Designing an antibody against a late transcription coactivator

The surface this antibody covers is mostly helical, with short stretches of loop. It mixes leucines, an alanine and a phenylalanine with polar side chains, many of them acidic.

The target, a late transcription coactivator: MATENDKIEFSKRVEELAEAQGLSLLTACFEVADEQSVEEDQIHSHIHPVLKEKIRMEAISNRVLRVEQENNLDFLFNQ

The starting antibody Fv: VH: QVQLQQSGAELVRAGSSVKMSCKASGYSSKRILINWVKQRPGQGLEWIGYIYTFDGETSYNEKFKGKTTLTVDRSSSTAYMQLRSLTSEDAAVYFCARLSHFSEGSKNHGRDSWGQGTTLTVSS VL: DIQMTQTTSSLSASLGDRVTISCRASQDIKKYLNWYQQKPDGTVKLLIYYASNLVSGVPSRFSGSGSGTDYSLTISNLEHEDIATYFCQQNYRAPTTFGGGTKLEIK

The predicted pose of the binder on its target:
């Protein structure tokens, strides 16, 4: 279970890594999850709402979300 | 733990192309960054780029953009690196690897994975 | 690009010795410095991440230190299995870059 502080720290690390290494935010989420030993089914609970929206916008820009179904990103994390 | 298995040694004529593979297996193998690294004798290690096994996202070292193409087969978690217009400068051992970005706050103790390397020899 | 320099290309030492391998970055890399061991058969493994953090399963006789631009790897109580080439790597900014390596031989 992610605390509010867990969300903030995880999300900060995601944005820092993405910028430093030129990764997409989605890819950086998975790398930070590995770094923090966060299981795939728990990643969504570690993402701050601000970061979640940034990932959504990035996914639309990269054509990952071609059909506007919801603001729910679980399908990107539940594979 | 992820294991990386690379394809066998290659002997290829100058001017032609080669494609080598790196198969990821184990936990989370469908969602990892596979980095490619070149090692020439006496030249140390050079990072070529990465490919993400989940969606094929790539990033290249600018030095290698005109030389290399990275692709992935998601169903088998196999990454491929193609080198084009081969010259003697391309003769090297090529590694695929999962590299550590870990920081002070890491809760994972920095486990990386390196393939065994693929030796490329270029003939005239 | 950040250049990584290992000025010592080879070292020779005796079993039981303590050796220190140096690595210098061309700019501050904020401790994003990894150390790798490459055995004579070519196999590579990570020893140290974030300048000083020991990877699980790596013997405690390996240690790393440094900050800013200057880093080192120390190997205590050298054993035959430590015959290898040691590389530093910065992973602070893409493109990630490696030092030229230091080959360790044991008499």
């Amino acid at each position: 279970m992610a605390t509010e502080n867990d969300k903030i720290e995880f999300s900060k690390r995601v944005e820092e890594l993405a910028e430093a290494q030129g990764l997409s935010l989605l890819t950086a989420c998975f790398e930070v999850a590995d770094e923090q030993s966060v299981e795939e089914d728990q990643i969504h609970s570690h993402i701050h709402p601000v970061l979640k929206e940034k990932i959504r916008m990035e996914a639309i820009s990269n054509r990952v979300l071609r059909v506007e179904q919801e603001n729910n990103l679980d399908f990107l994390f539940n594979q | 733990q992820v294991q990386l298995q690379q394809s066998g040694a290659e002997l290829v004529r100058a001017g032609s192309s080669v494609k080598m593979s790196c198969k990821a297996s184990g936990y989370s193998s469908k969602r990892i960054l596979i980095n490619w690294v070149k090692q020439r004798p006496g030249q140390g290690l050079e990072w070529i780029g990465y490919i993400y096994t989940f969606d094929g996202e790539t990033s290249y070292n600018e030095k290698f953009k005109g030389k290399t193409t990275l692709t992935v087969d998601r169903s088998s978690s196999t990454a491929y690196m193609q080198l084009r217009s081969l010259t003697s400068e391309d003769a090297a051992v090529y590694f695929c690897a999962r590299l550590s970005h870990f920081s002070e706050g890491s809760k994972n103790h920095g486990r990386d994975s390196w393939g065994q390397g693929t030796t490329l020899t270029v003939s005239s | 690009d950040i250049q990584m320099t290992q000025t010592t290309s080879s070292l020779s030492a005796s079993l039981g010795d303590r050796v220190t391998i140096s690595c210098r970055a061309s700019q501050d890399i904020k401790k994003y410095l990894n150390w790798y061991q490459q055995k004579p058969d070519g196999t590579v493994k990570l020893l140290i991440y974030y300048a000083s953090n020991l990877v699980s399963g790596v013997p405690s006789r390996f240690s790393g230190s440094g900050s800013g631009t200057d880093y080192s790897l120390t190997i205590s109580n050298l054993e035959h299995e430590d015959i290898a080439t040691y590389f530093c790597q910065q992973n602070y900014r893409a493109p990630t870059t490696f030092g030229g390596g230091t080959k360790l031989e044991i008499k």

All structures and effects on binding described here are computed predictions, not measurements. Antibody residues are marked heavy or light and numbered sequentially along each chain, not by an antibody scheme; unmarked residues are the target's. Each mutant is compared with the parent, the best design up to that point.

1. Q: Heavy R31, in CDR-H1, lies against F30, E40 and Q79 and forms a salt bridge with E40. What does heavy R31L do?

A: Computed binding goes down sharply, and the parent stays. The mutant cannot be placed on the target with confidence. Leucine could suit F30 but offers nothing to the carboxylate of E40, so this position probably needs a polar group.

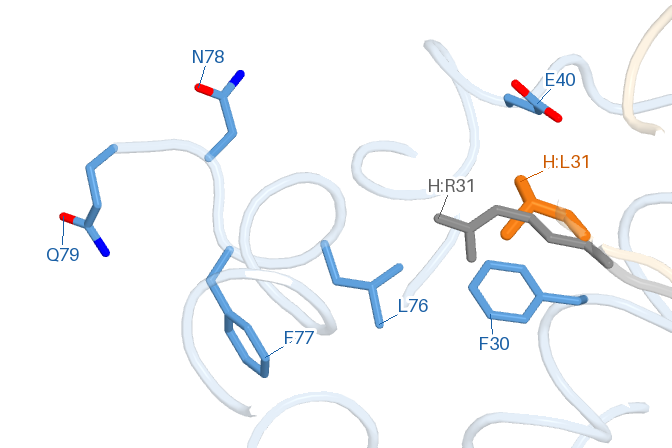
Heavy R31L near F30, E40 and Q79, with the old side chain gray, the new one orange and target residues blue. In every panel, a dashed line is a polar contact in that particular model; the text follows the consensus of the predictions, so the two can differ.

2. Q: Light N91, in CDR-L3, hydrogen bonds to Q21 through its backbone. How does light N91S fare?

A: It brings a predicted gain and becomes the parent. Serine keeps the same backbone bond, so the contacts do not explain the improvement. A smaller side chain may simply fit the loop more easily.

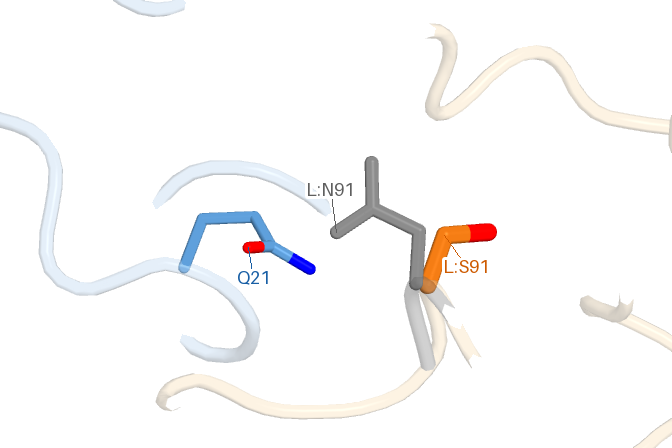
Light N91S beside Q21.

3. Q: Heavy F102, in CDR-H3, rests against E35. What follows from heavy F102P?

A: The mutant is much less likely to bind, by the model, and is dropped. Proline only grazes R13, and the antibody shifts: heavy Y52 leaves F30, and heavy H101 loses the hydrogen bond and packing it has with E31 in the parent. Proline restricts the backbone and removes a broad ring, and either could unsettle the loop.

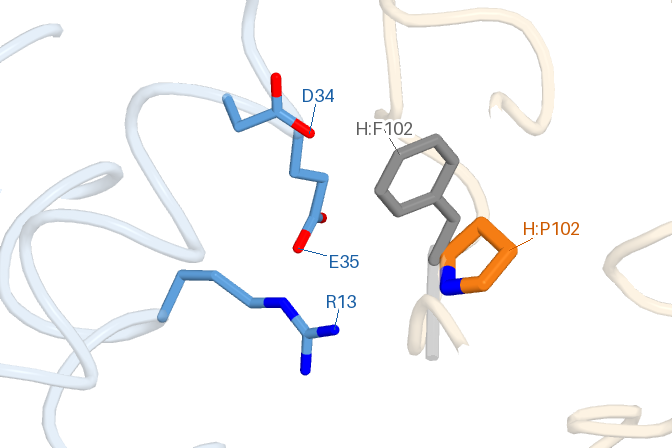
Heavy F102P with R13, D34 and E35.

4. Q: Heavy F102Y adds a hydroxyl to that same ring beside E35. What is the effect?

A: Predicted affinity falls, so phenylalanine stays. Tyrosine makes only glancing contact with R13 and E35. Heavy S103 and heavy G105 lose their backbone bonds to E35 and Q36 respectively, while heavy S106 trades its bond to the backbone of E35 for side-chain bonding and packing. Even a small addition here seems to disturb the loop's hold.

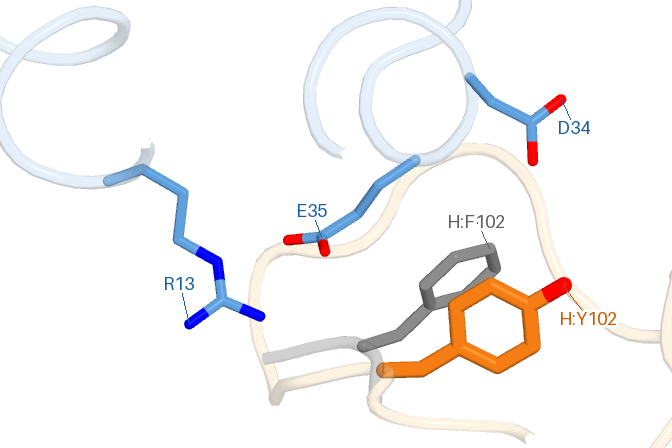
Heavy F102Y with R13, D34 and E35.

5. Q: Heavy Y52, in CDR-H2, contacts T27 and F30, and heavy S106, in CDR-H3, hydrogen bonds to the backbone of E35. What if heavy Y52F and heavy S106A each remove a hydroxyl?

A: The modelled interaction gets stronger, and both changes are carried forward. Phenylalanine keeps both contacts, alanine now packs against E35, and heavy Y27 loses a hydrogen bond to E39. Nonpolar contact may serve these spots well enough without the hydroxyls, though neither change can be credited alone.

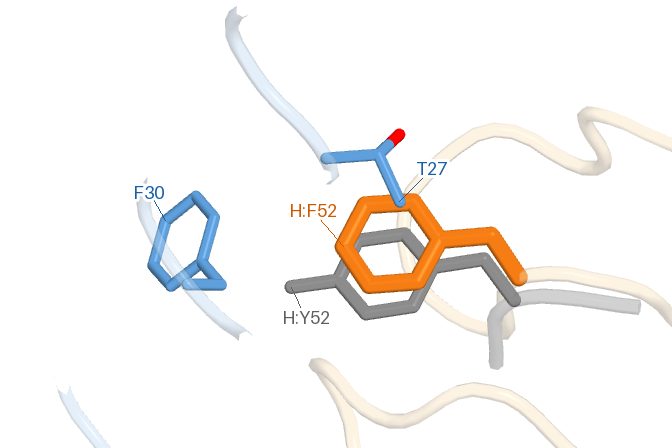
Heavy Y52F against T27 and F30.

6. Q: Heavy H101 touches L17 and E31 and hydrogen bonds to E31 and, through its backbone, to R13. Heavy I32, D55 and G56 make no lasting contact. What comes of heavy I32V, D55N, G56A and H101N together?

A: Computed binding goes up, and all four enter the parent. Heavy N101 keeps R13 and L17 but exchanges E31 for Q21. Heavy N55 brushes L26 and T27, while heavy V32 and A56 stay clear of the target. Heavy F54 gains contact with F30, and heavy L33 leaves L23 and T27. Shedding a negative charge near an acidic surface may help, but no change is isolated.

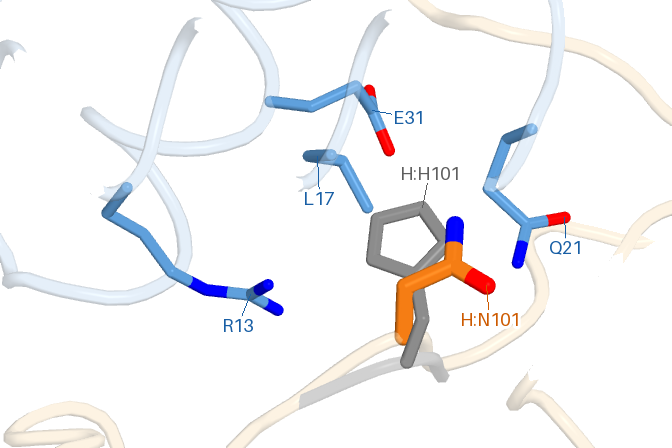
Heavy H101N among R13, L17, Q21 and E31.

7. Q: Heavy R31 contacts F30 and E40, heavy F52 contacts T27 and F30, and heavy F54 contacts F30. Heavy N108, in CDR-H3, hydrogen bonds to D34 and to the backbones of D34 and E35. How do heavy R31K, F52Y, F54L and N108D fare?

A: The predicted loss is large, and none is kept. The first three preserve their contacts, including the salt bridge to E40, but heavy D108 loses its hold on the target. Heavy G105 also lets go of Q36, and heavy A106 of E35. Aspartate lacks asparagine's side-chain hydrogen bond donor and brings negative charge to two acids, making it the likeliest cause among the four.

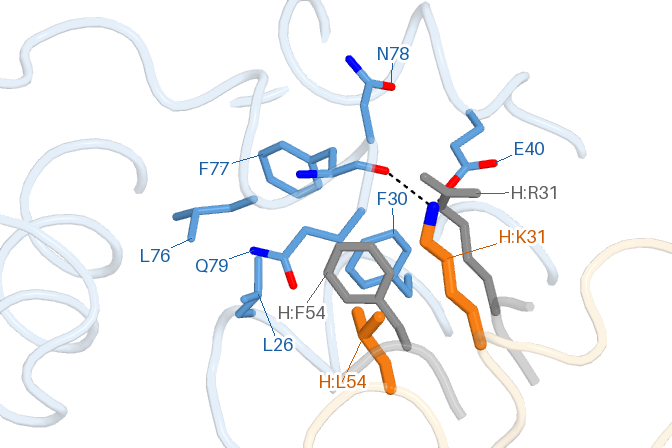
Heavy R31K and F54L near L26, F30 and E40.

8. Q: Heavy G105 bonds to Q36 through its backbone, and light Y32, in CDR-L1, just reaches R13. What do heavy G105L and light Y32F do?

A: Predicted affinity holds about level, and the parent stands. Leucine gives up Q36 and lies against E9 and R13, while light F32 still skims R13. Heavy F102 gains contact with D34 as heavy A106 loses E35. The exchanges may roughly cancel.

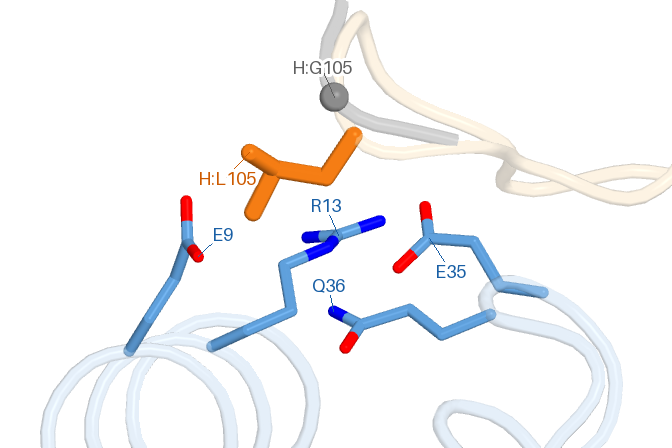
Heavy G105L with E9, R13, E35 and Q36.

9. Q: Heavy R31 forms its salt bridge with E40, and both it and heavy F54 touch F30. What happens with heavy R31N and F54L?

A: The mutant is about as likely to bind, by the model, and is not adopted. Asparagine still touches F30 and E40 and hydrogen bonds to E40. Leucine covers F30 and reaches F75, while heavy E57 loses its packing against T27. Set beside mutant 1, this suggests that E40 needs a polar partner, though not necessarily a charged one.

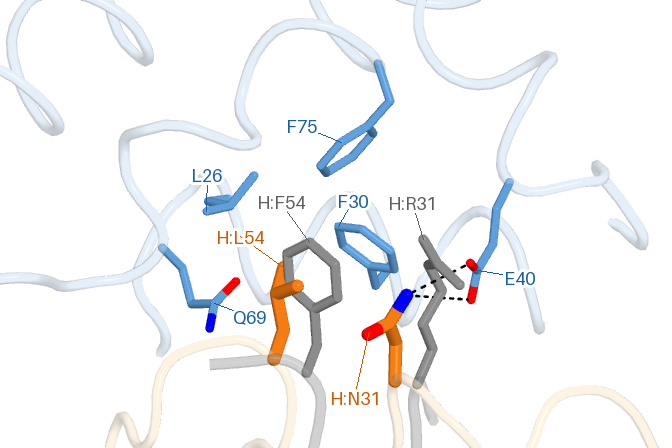
Heavy R31N and F54L near F30, E40 and F75.

10. Q: Heavy S28, in CDR-H1, has no stable contact, and light Y32 only skims R13. What is the result of heavy S28Y with light Y32D?

A: The modelled interaction gets weaker, and both are discarded. Heavy Y28 grazes E39, and light D32 makes no lasting contact. Such marginal contacts explain little; added negative charge facing an acidic target is one possible cost.

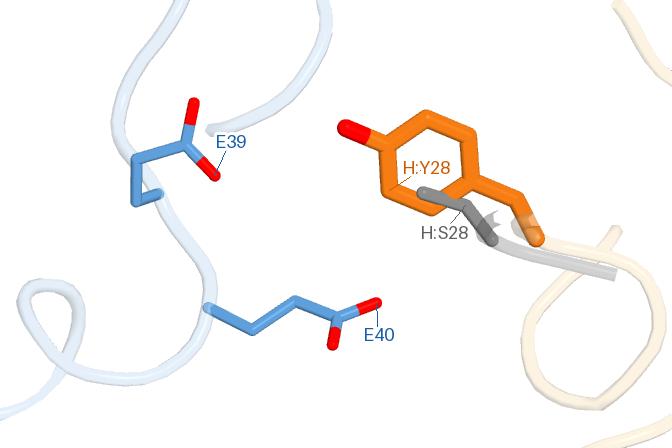
Heavy S28Y near E39 and E40.

11. Q: Heavy L33, in CDR-H1, sits against E31, and heavy R98, in CDR-H3, forms a salt bridge with D34. What about heavy L33E with heavy R98N?

A: Predicted affinity falls steeply, leaving the parent in place. Glutamate touches T27 and E31, setting like charges close together, and asparagine no longer holds D34. CDR-H3 also rearranges, with heavy F102 taking over R13 and L17 from heavy N101. Repulsion and the lost salt bridge probably both matter, but their shares are unknown.

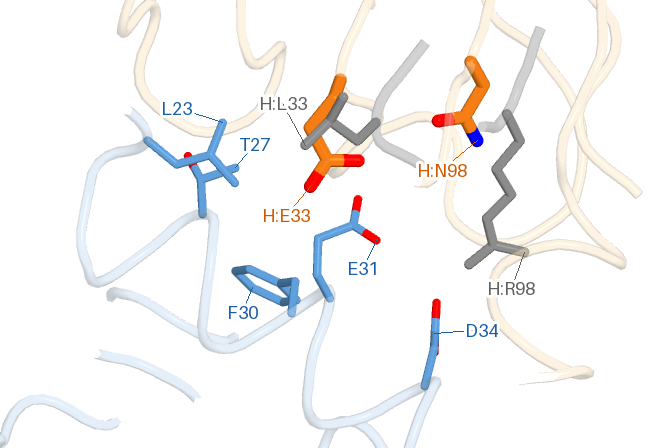
Heavy L33E and R98N with T27, E31 and D34.

12. Q: Heavy K107, in CDR-H3, touches Q36 and makes a backbone-to-backbone bond with E35, while heavy S28 has no steady partner. How do heavy S28Q and K107R compare with the parent?

A: Computed binding hardly moves, and neither is kept. Arginine repeats both of lysine's contacts, and glutamine only brushes D34. A main-chain bond can survive a swap between two long, basic side chains, which probably explains the tolerance.

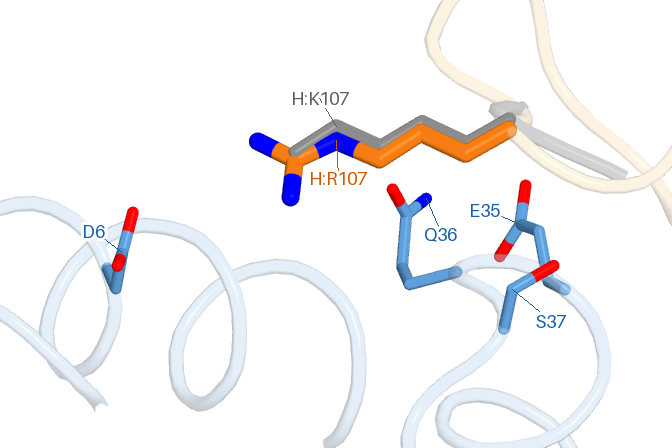
Heavy K107R beside E35, Q36 and S37.

13. Q: Light Y92, in CDR-L3, makes faint contact with A20 and Q21. What does light Y92H do?

A: There is no clear predicted gain or loss, so tyrosine remains. Histidine touches the same pair just as faintly, suggesting that neither ring contributes much.

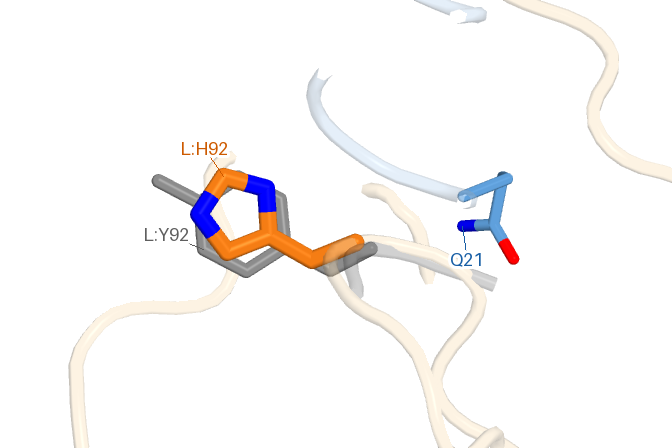
Light Y92H near Q21.

14. Q: Heavy S28 has no steady contact, heavy F54 meets F30, heavy F102 meets E35, and the backbone of light S91 bonds to Q21. What follows from heavy S28N, F54L and F102L with light S91T?

A: By the model, this mutant is less likely to bind, and it is set aside. Both leucines keep the old contacts, and heavy N28 grazes D34. Light T91 loses the Q21 bond and only brushes A20, which light R93 no longer packs against. Threonine's branch may crowd CDR-L3, though losing the ring at heavy 102 could also contribute.

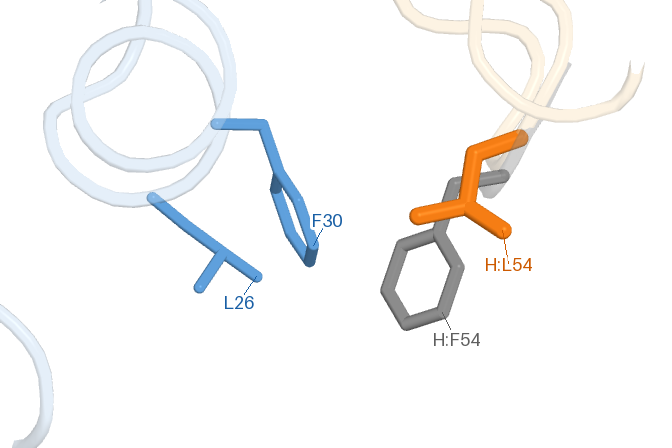
Heavy F54L beside L26 and F30.

15. Q: Heavy L33 touches E31, heavy E57 in CDR-H2 hydrogen bonds to S24 and T27, and heavy F102 touches E35. Light A94, in CDR-L3, bonds backbone to backbone with A20 and rests on Q21. What do heavy L33Y, E57N and F102D with light A94Y do?

A: Computed binding goes far down, and the parent is retained. No reliable placement emerges, so the new contacts are unknown. The tyrosines may be too bulky, asparagine may fall short of S24 and T27, and aspartate could repel E35.

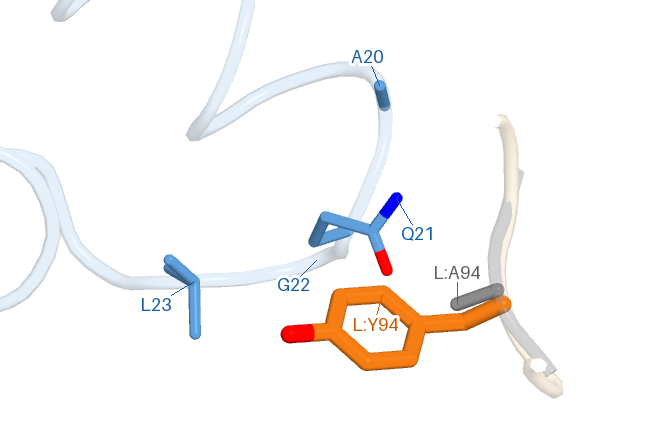
Light A94Y laid onto the parent's pose, with A20, Q21, G22 and L23.

16. Q: Heavy S28 makes no lasting contact with the target. What happens with heavy S28G?

A: The modelled interaction is essentially unchanged, and serine stays. Glycine has no steady contact either, as fits a position outside the working interface.

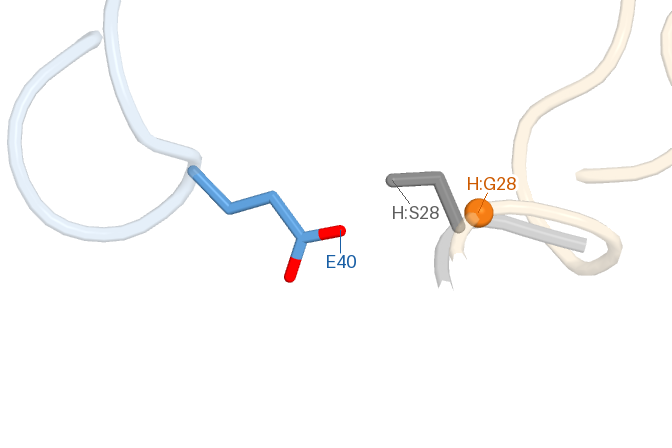
Heavy S28G near E40.

The best design is mutant 6, which carries light N91S and heavy I32V, Y52F, D55N, G56A, H101N and S106A. Its interface is modelled with confidence, and it is predicted to be far more likely to bind than the starting antibody.

Its sequence: VH: QVQLQQSGAELVRAGSSVKMSCKASGYSSKRVLINWVKQRPGQGLEWIGYIFTFNAETSYNEKFKGKTTLTVDRSSSTAYMQLRSLTSEDAAVYFCARLSNFSEGAKNHGRDSWGQGTTLTVSS VL: DIQMTQTTSSLSASLGDRVTISCRASQDIKKYLNWYQQKPDGTVKLLIYYASNLVSGVPSRFSGSGSGTDYSLTISNLEHEDIATYFCQQSYRAPTTFGGGTKLEIK

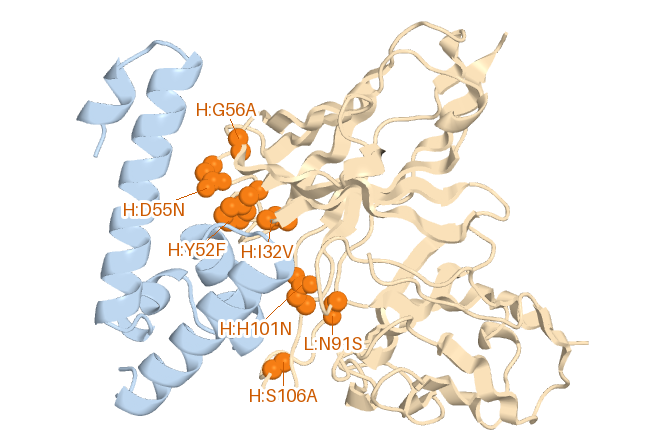
The final complex, with the target pale blue, the antibody pale orange and side chains that differ from the start as orange spheres.

The predictions favor a binder that meets the acidic stretch from D34 to Q36 with hydrogen bonds and positive charge. Heavy R98 pairs with D34, heavy N108 bonds to D34 and E35, and the backbones of heavy S103, G105 and K107 hold E35 and Q36. Phenylalanine is the best residue tried at heavy 102, and E40 appears to want a polar partner at heavy 31, such as arginine or asparagine.

Around T27 and F30, the predictions favor nonpolar side chains at heavy 52 and 54, with heavy E57 bonding to S24 and T27. Near A20 and Q21 they favor small residues, light S91 and A94, that bind through their backbones.

They argue against leucine at heavy 31 and proline or tyrosine at heavy 102. With less certainty, because these changes come in groups, they also discourage acids facing E31, D34 or E35, removal of heavy R98, and extra bulk at light 91 or 94.